# A helical minibinder against a Listeriaceae GntR-type protein

## The covered surface

The binder covered a patch of leucine, isoleucine, methionine and tyrosine side chains on an HTH gntR-type domain-containing protein from Listeriaceae. The target's N-terminal loop bordered one side of this patch, and a loop offering backbone groups and a glutamate bordered the other.

Target sequence: MYTLDSQSHVPIYEQIVGLIRSYCISGILQPGEKLMSVREMSTHLLVNPNTVGKAYKELERLGIIETKLGRGSYVAYASDNRPNEEALALFRRNLEELVLEANYLRIEEQELQNFVKQHYRSLEGENR

Starting binder, 85 residues: SLRAELARAFRIYVRGLRETYENFQRRFRRLRREEREAVARGASEEEVQAVRNRIVAAIRETLILFSLLGPLYERRVKRLIKRHQ

The two are predicted to dock like this:
Amino acid sequence: MYTLDSQSHVPIYEQIVGLIRSYCISGILQPGEKLMSVREMSTHLLVNPNTVGKAYKELERLGIIETKLGRGSYVAYASDNRPNEEALALFRRNLEELVLEANYLRIEEQELQNFVKQHYRSLEGENR
Amino acid sequence: SLRAELARAFRIYVRGLRETYENFQRRFRRLRREEREAVARGASEEEVQAVRNRIVAAIRETLILFSLLGPLYERRVKRLIKRHQ
């Protein structure tokens, strides 16, 4: 989700995590790029530096960024061709929630599979 | 080539702006609907103003994200130019 919403029940640090993750997935942030410092990001987002720092620590735990002591934080590469296990666990939990919502809305399994297939095809066309 | 990489970086930046704006539009339409419904049911001035304050916050937060995307793009461009020199 590419939004910040101060009125959301989701803690702002979690929203920043989601924002940066989305930027990495979409290519707005590329692997190996140096992130703004916590203070620079805090200035741009108008969010307390401690909150941004908490978000950066969570992104590091998820393997999305890497902090190089004395040099700052960088977007991690796709971890040597293997995803971070914690990031996969988060992805699986989100997928489980999505399936529960789909079931509640009476979206059949085949329909959901078709949506996934269409989206992968869209990603292939975008990369070409 | 540097030209191709710069063109791609620009397209990604423009897409980021578009997606940010589209998310704002969805949020804005929802909040405008909430405002109209509150007025229609006779909600207090305080309740209606709270929804209007959320609309103002949505605009402010969208502008914050626009102001972040520009510097991210500029940093990318500078890095690409430096790597090709």

Helix 2 of the binder laid I64, L65, L68, L69 and L72 across the patch, while helix 1 reached from target I28 to the N-terminal loop. All structures and outcomes here are model predictions, and experiments might show something different. Each candidate was made by mutating the best design so far.

## The N-terminal loop and its neighbours

E61->D ranked better. The shorter acid kept the hydrogen bonds to target S6 and added packing against it, although it remained near the like charge of target D5. Binder N23 and S67 also gained hydrogen bonds, to target M1 and H44 respectively, suggesting that the binder settled more closely. The mutation was carried forward.

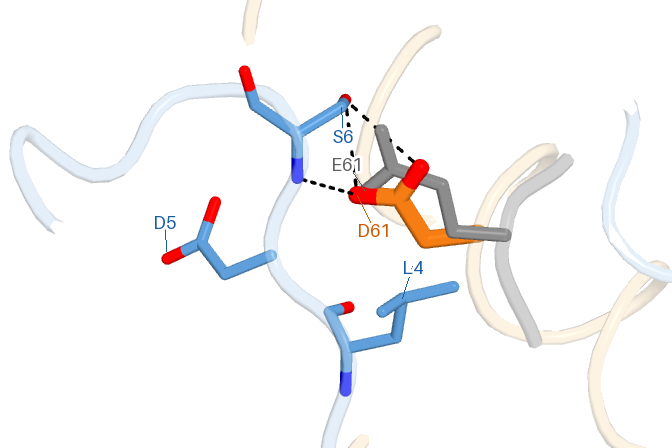
E61->D beside target L4, D5 and S6, with the old side chain gray, the new one orange and target residues blue. Here and below, any dashes link polar atoms that lie close in one sampled model; only those that persist from model to model count as bonds in the text.

G16->A was strongly disfavored by the calculation. The glycine in helix 1 had only grazed target Y2 and I28, yet with alanine the binder could not be placed reliably. There may have been no room for even a methyl group.

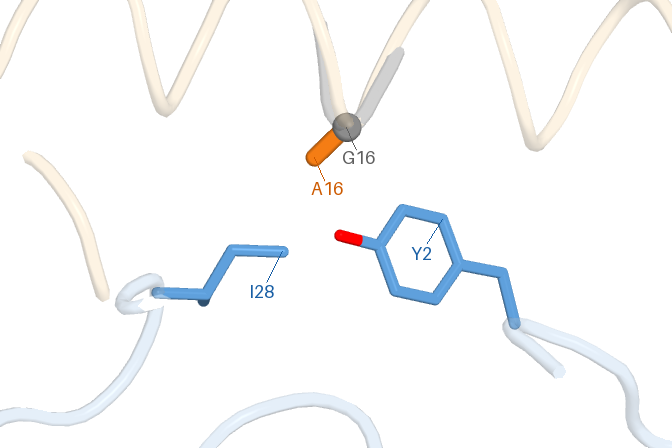
G16->A laid onto the earlier pose, with target Y2 and I28.

## The hydrophobic patch and its borders

With S67->R + L68->F, the modelled interface deteriorated. Binder position 67 traded a backbone hydrogen bond to target H44 for packing on target L46. The phenylalanine added target Y23 and L45 to the leucine's contacts, but binder L69 lost target I28 and binder L72 lost target Y23 and M36, as though the ring displaced its neighbours.

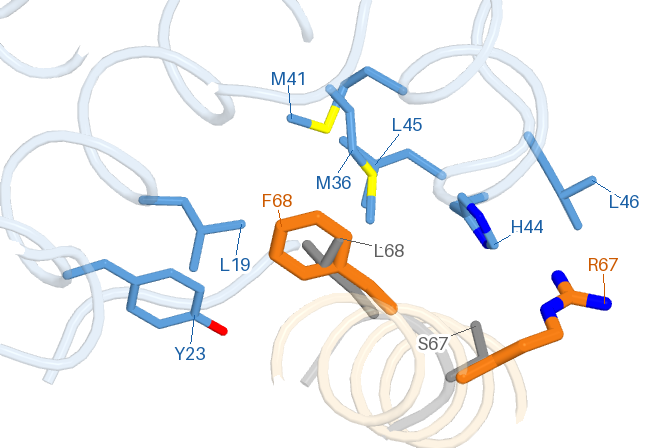
S67->R + L68->F among target Y23, M36, M41, H44, L45 and L46.

I12->V + I64->L ranked far worse. The isoleucines had rested on target I28 and on target L45 and L46, respectively, and no dependable pose remained after their replacement. Both mutations preserved hydrophobicity, so shape may have mattered, but their effects could not be separated.

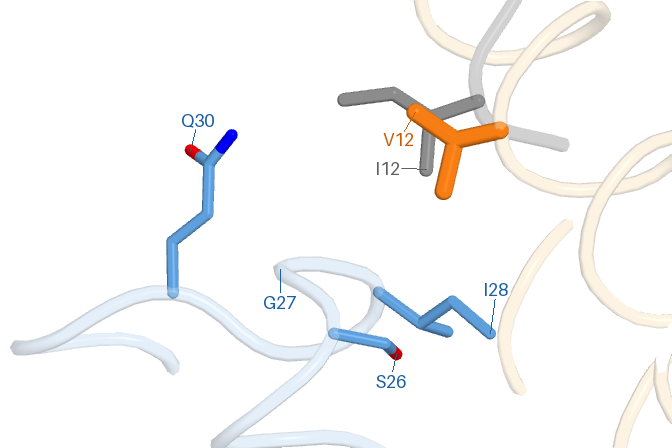
I12->V near target S26, G27, I28 and Q30.

L65->W + R79->K was predicted to be very harmful, leaving the binder's placement uncertain. Binder L65 had nestled among target T3, L4 and L19, and binder R79 had formed a salt bridge with target E33. Tryptophan could have overfilled the leucine's space, though the lysine may also have contributed.

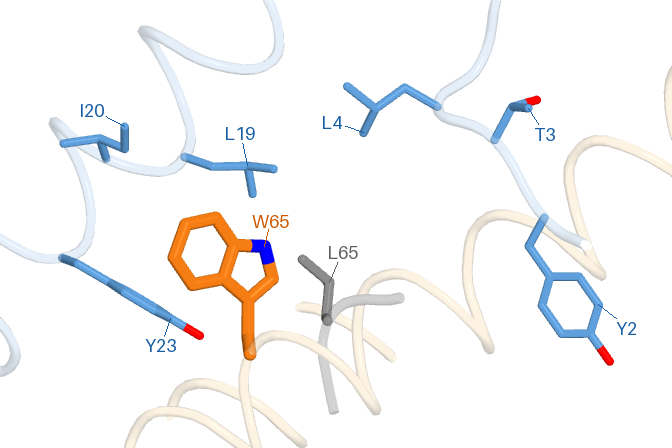
L65->W among target T3, L4, L19 and Y23.

The candidate I12->V + N23->I was much less likely to bind, by the model, and gave no trustworthy complex. Binder N23 had hydrogen-bonded to the backbone of target M1 and Y2, which an isoleucine side chain cannot do. The valine facing target I28 was again a suspect, but it was never tried alone.

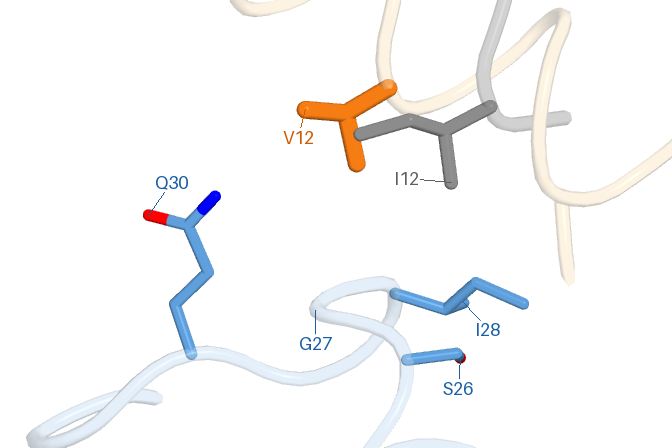
I12->V with target S26, G27, I28 and Q30.

On its own, L68->F ranked far worse. The ring kept target M36 and M41 and exchanged target H44 for Y23. Once more, binder L69 lost target I28 and binder L72 lost target M36, supporting the inference that aromatic bulk here disturbed the adjacent leucines.

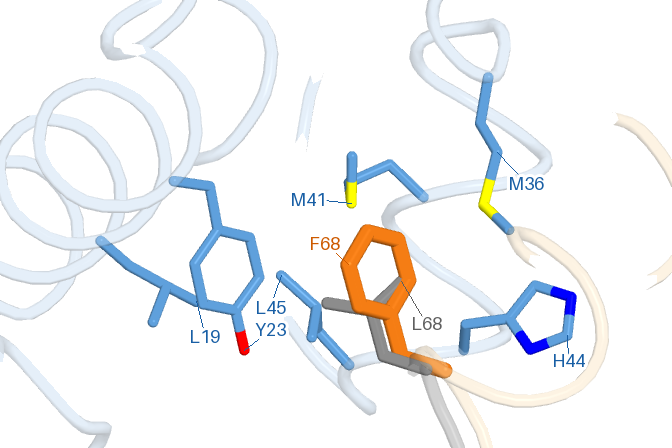
L68->F among target Y23, M36, M41 and H44.

## The face of helix 1

N23->S left the ranking about unchanged and was not kept. Serine gave up the hydrogen bonds to the backbone of target M1 and Y2, while binder R54 gained contact with target Q7. Those bonds therefore appeared dispensable.

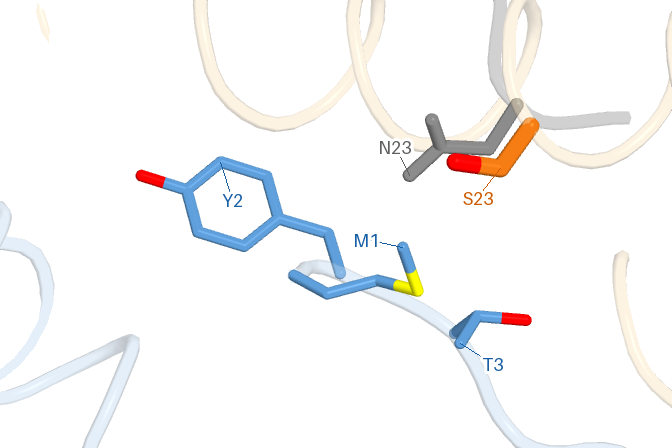
N23->S beside target M1, Y2 and T3.

The calculation favored N23->D + P71->V. Aspartate retained the hydrogen bonds to target M1 and Y2, and valine reached target M36 as well as H44, although binder S67 and L68 lost their contacts with that histidine. Replacing proline may have steadied helix 2 while adding hydrophobic contact, but neither mutation was isolated. Both were carried forward.

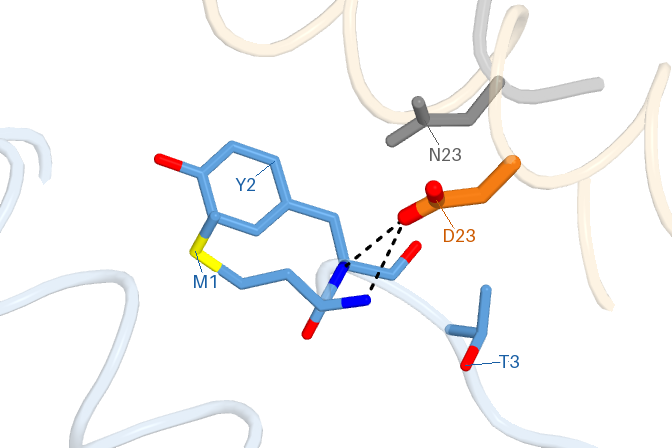
N23->D beside target M1, Y2 and T3.

R27->T was predicted to be harmful. The arginine had made a salt bridge with target D5 and a hydrogen bond to the backbone of target L4, whereas threonine held no lasting contact. The binder shifted and lost contacts with target Y2 and Q7, suggesting that the long cationic side chain had anchored this edge.

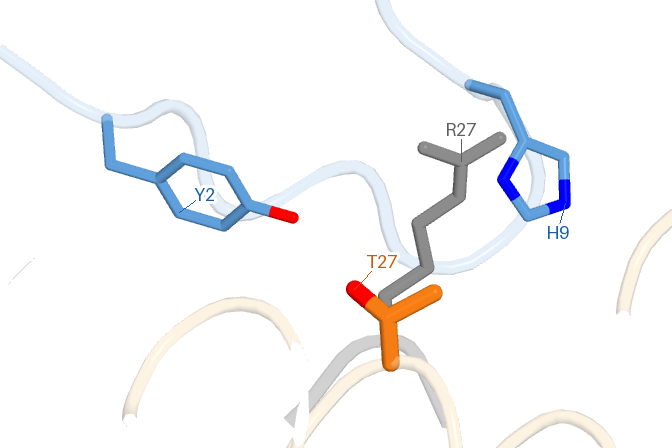
R27->T with target Y2 and H9, the earlier binder laid onto the candidate's pose.

R8->K was harmless in the prediction, ranking about the same, and was not adopted. The arginine had merely brushed target Q30, E126 and N127, so little seemed lost when lysine found no steady partner.

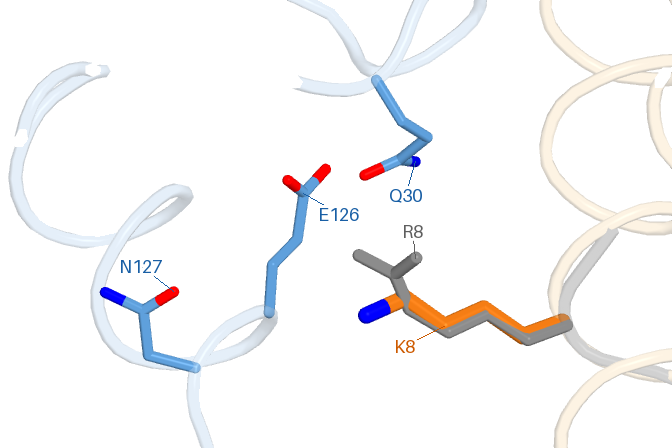
R8->K near target Q30, E126 and N127.

R15->K + T20->I ranked worse. Lysine kept the charge but reproduced neither the arginine's hydrogen bond to the backbone of target S26 nor its salt bridge with target E126. The pose moved, and the isoleucine only skimmed target L19. Losing the guanidinium group was a plausible cause, though the pairing left this open.

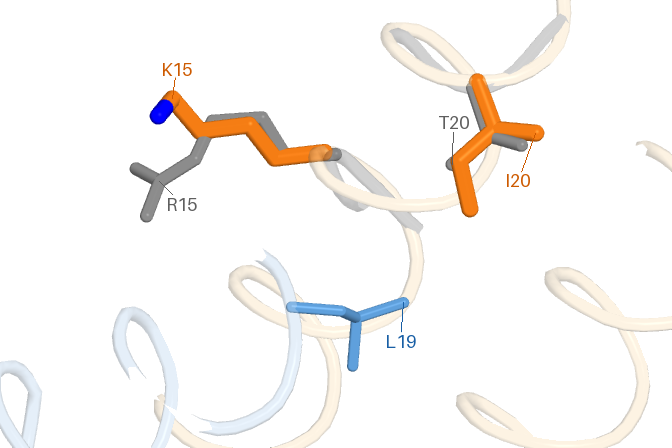
R15->K + T20->I with target L19, the earlier binder laid onto the candidate's pose.

## Helix 2 and the polar rim

R27->H + L68->Y was disfavored by the calculation. Histidine lost the arginine's bonds to target L4 and D5. Tyrosine added contacts with target Y23 and H44, but binder L69 lost target I28, as it had with phenylalanine, and binder R75 and R76 lost hydrogen bonds to the target backbone. Either mutation could have been responsible.

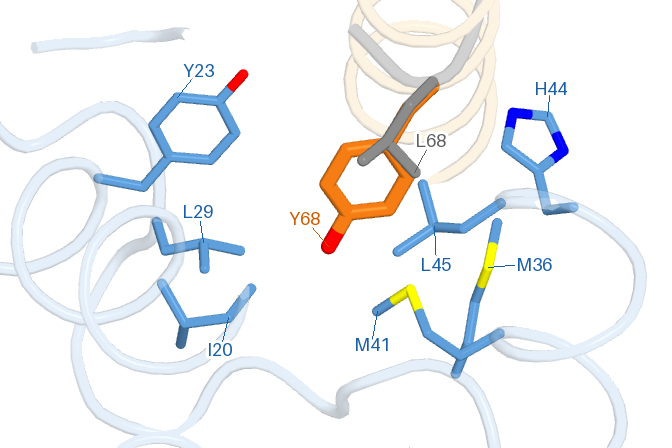
L68->Y among target Y23, M36, M41 and H44.

With L72->F + R75->G, the modelled interface neither improved nor deteriorated appreciably. Phenylalanine kept target Y23 and L29 and extended to I28 and L35, while glycine gave up the arginine's contacts with target K34 and M36. Gain and loss may have cancelled, and the pair was not kept.

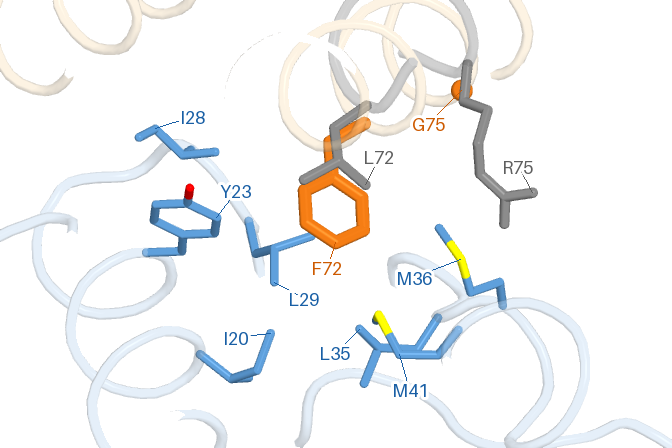
L72->F + R75->G with target Y23, I28, L29, L35 and M36.

R15->V + D61->L made binding less likely, by the model. Valine lost the links to target S26 and E126. Leucine still touched target L4 and removed the like charge near target D5, but could not hydrogen-bond to target S6. Together, the polar losses apparently outweighed any relief from repulsion.

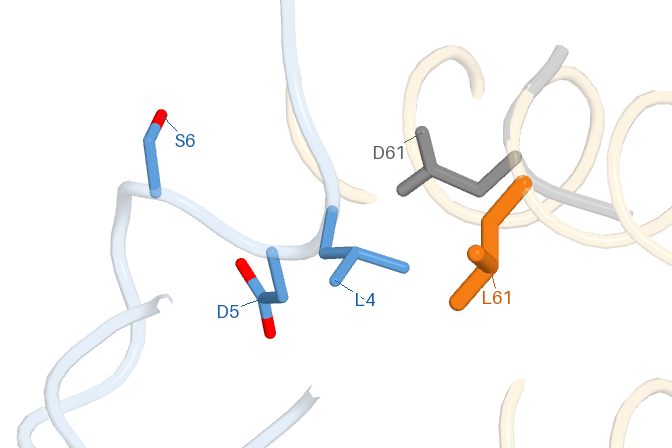
D61->L beside target L4, D5 and S6.

R79->L ranked far worse. The arginine had lain against target E33, which leucine scarcely reached. The binder moved, and its distant R27 lost the salt bridge with target D5. A positive charge near the glutamate may have helped orient the binder, but the modest local contact did not explain so large an effect.

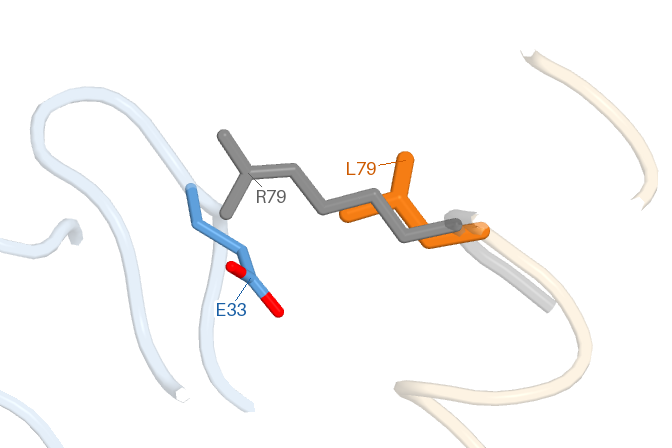
R79->L with target E33, the earlier binder laid onto the candidate's pose.

## Around target I28

The modelled interface deteriorated sharply with I12->M + G16->M. Binder M12 touched target S26 and I28, and binder M16 met target L19, S22 and Y23, but in a displaced pose that lost contacts with target Y2 and D5. Like the alanine result, this suggested that the original pose had no space for a side chain at binder position 16.

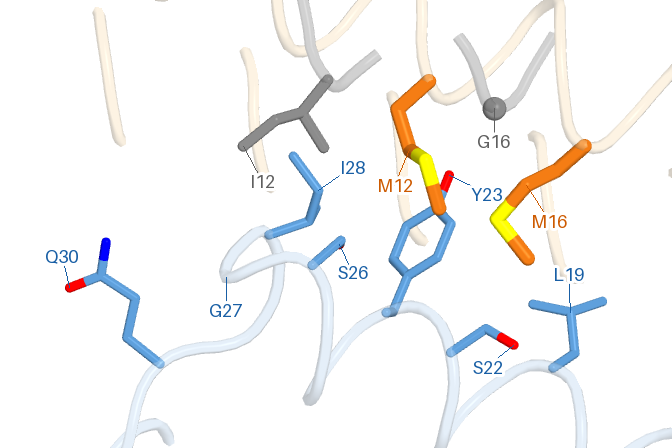
I12->M + G16->M with target L19, S22, Y23, S26 and I28.

I12->T + D23->T ranked about level with the best design so far and was not retained. Binder T12 still rested on target I28, and binder T23 replaced the hydrogen bonds to target M1 and Y2 with packing on target T3. Since threonine is about the size of valine, smaller size alone seemed unlikely to explain the I12->V candidates.

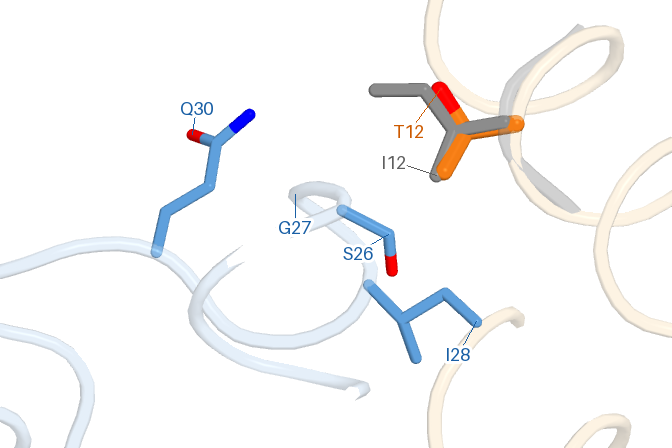
I12->T near target S26, G27, I28 and Q30.

## The whole interface

The best design overall carried N23->D + E61->D + P71->V. It ranked far better than the start, and its interface was predicted with confidence.

Final binder: SLRAELARAFRIYVRGLRETYEDFQRRFRRLRREEREAVARGASEEEVQAVRNRIVAAIRDTLILFSLLGVLYERRVKRLIKRHQ

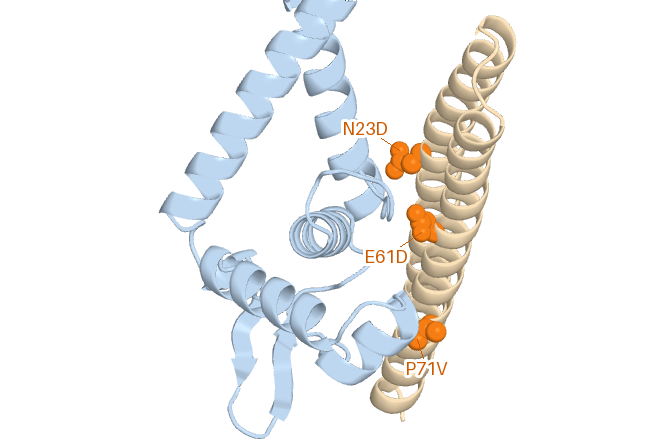
The final complex, with the target pale blue, the binder pale orange and the side chains that differ from the start as orange spheres.

The predictions favored an aliphatic face on helix 2, with binder I64, L65, L68, L69 and L72 covering the hydrophobic patch. Around it, they favored a short acid at binder position 61 for target S6, and arginines at binder positions 15, 27 and 79 facing target E126, D5 and E33. Binder R76 also engaged target E33 and the nearby backbone, but was never varied. Binder D23 and V71 were favored as a pair, although position 23 accepted other small polar residues.

The mutations to avoid, by the model, were those that added a side chain at binder G16, put an aromatic ring at position 68 or possibly 65, or replaced R27, R79 or probably R15. Aromatic bulk was tolerated at binder position 72, alongside R75->G. Elsewhere, extra local contact repeatedly failed to compensate for disturbed neighbours or a shifted pose.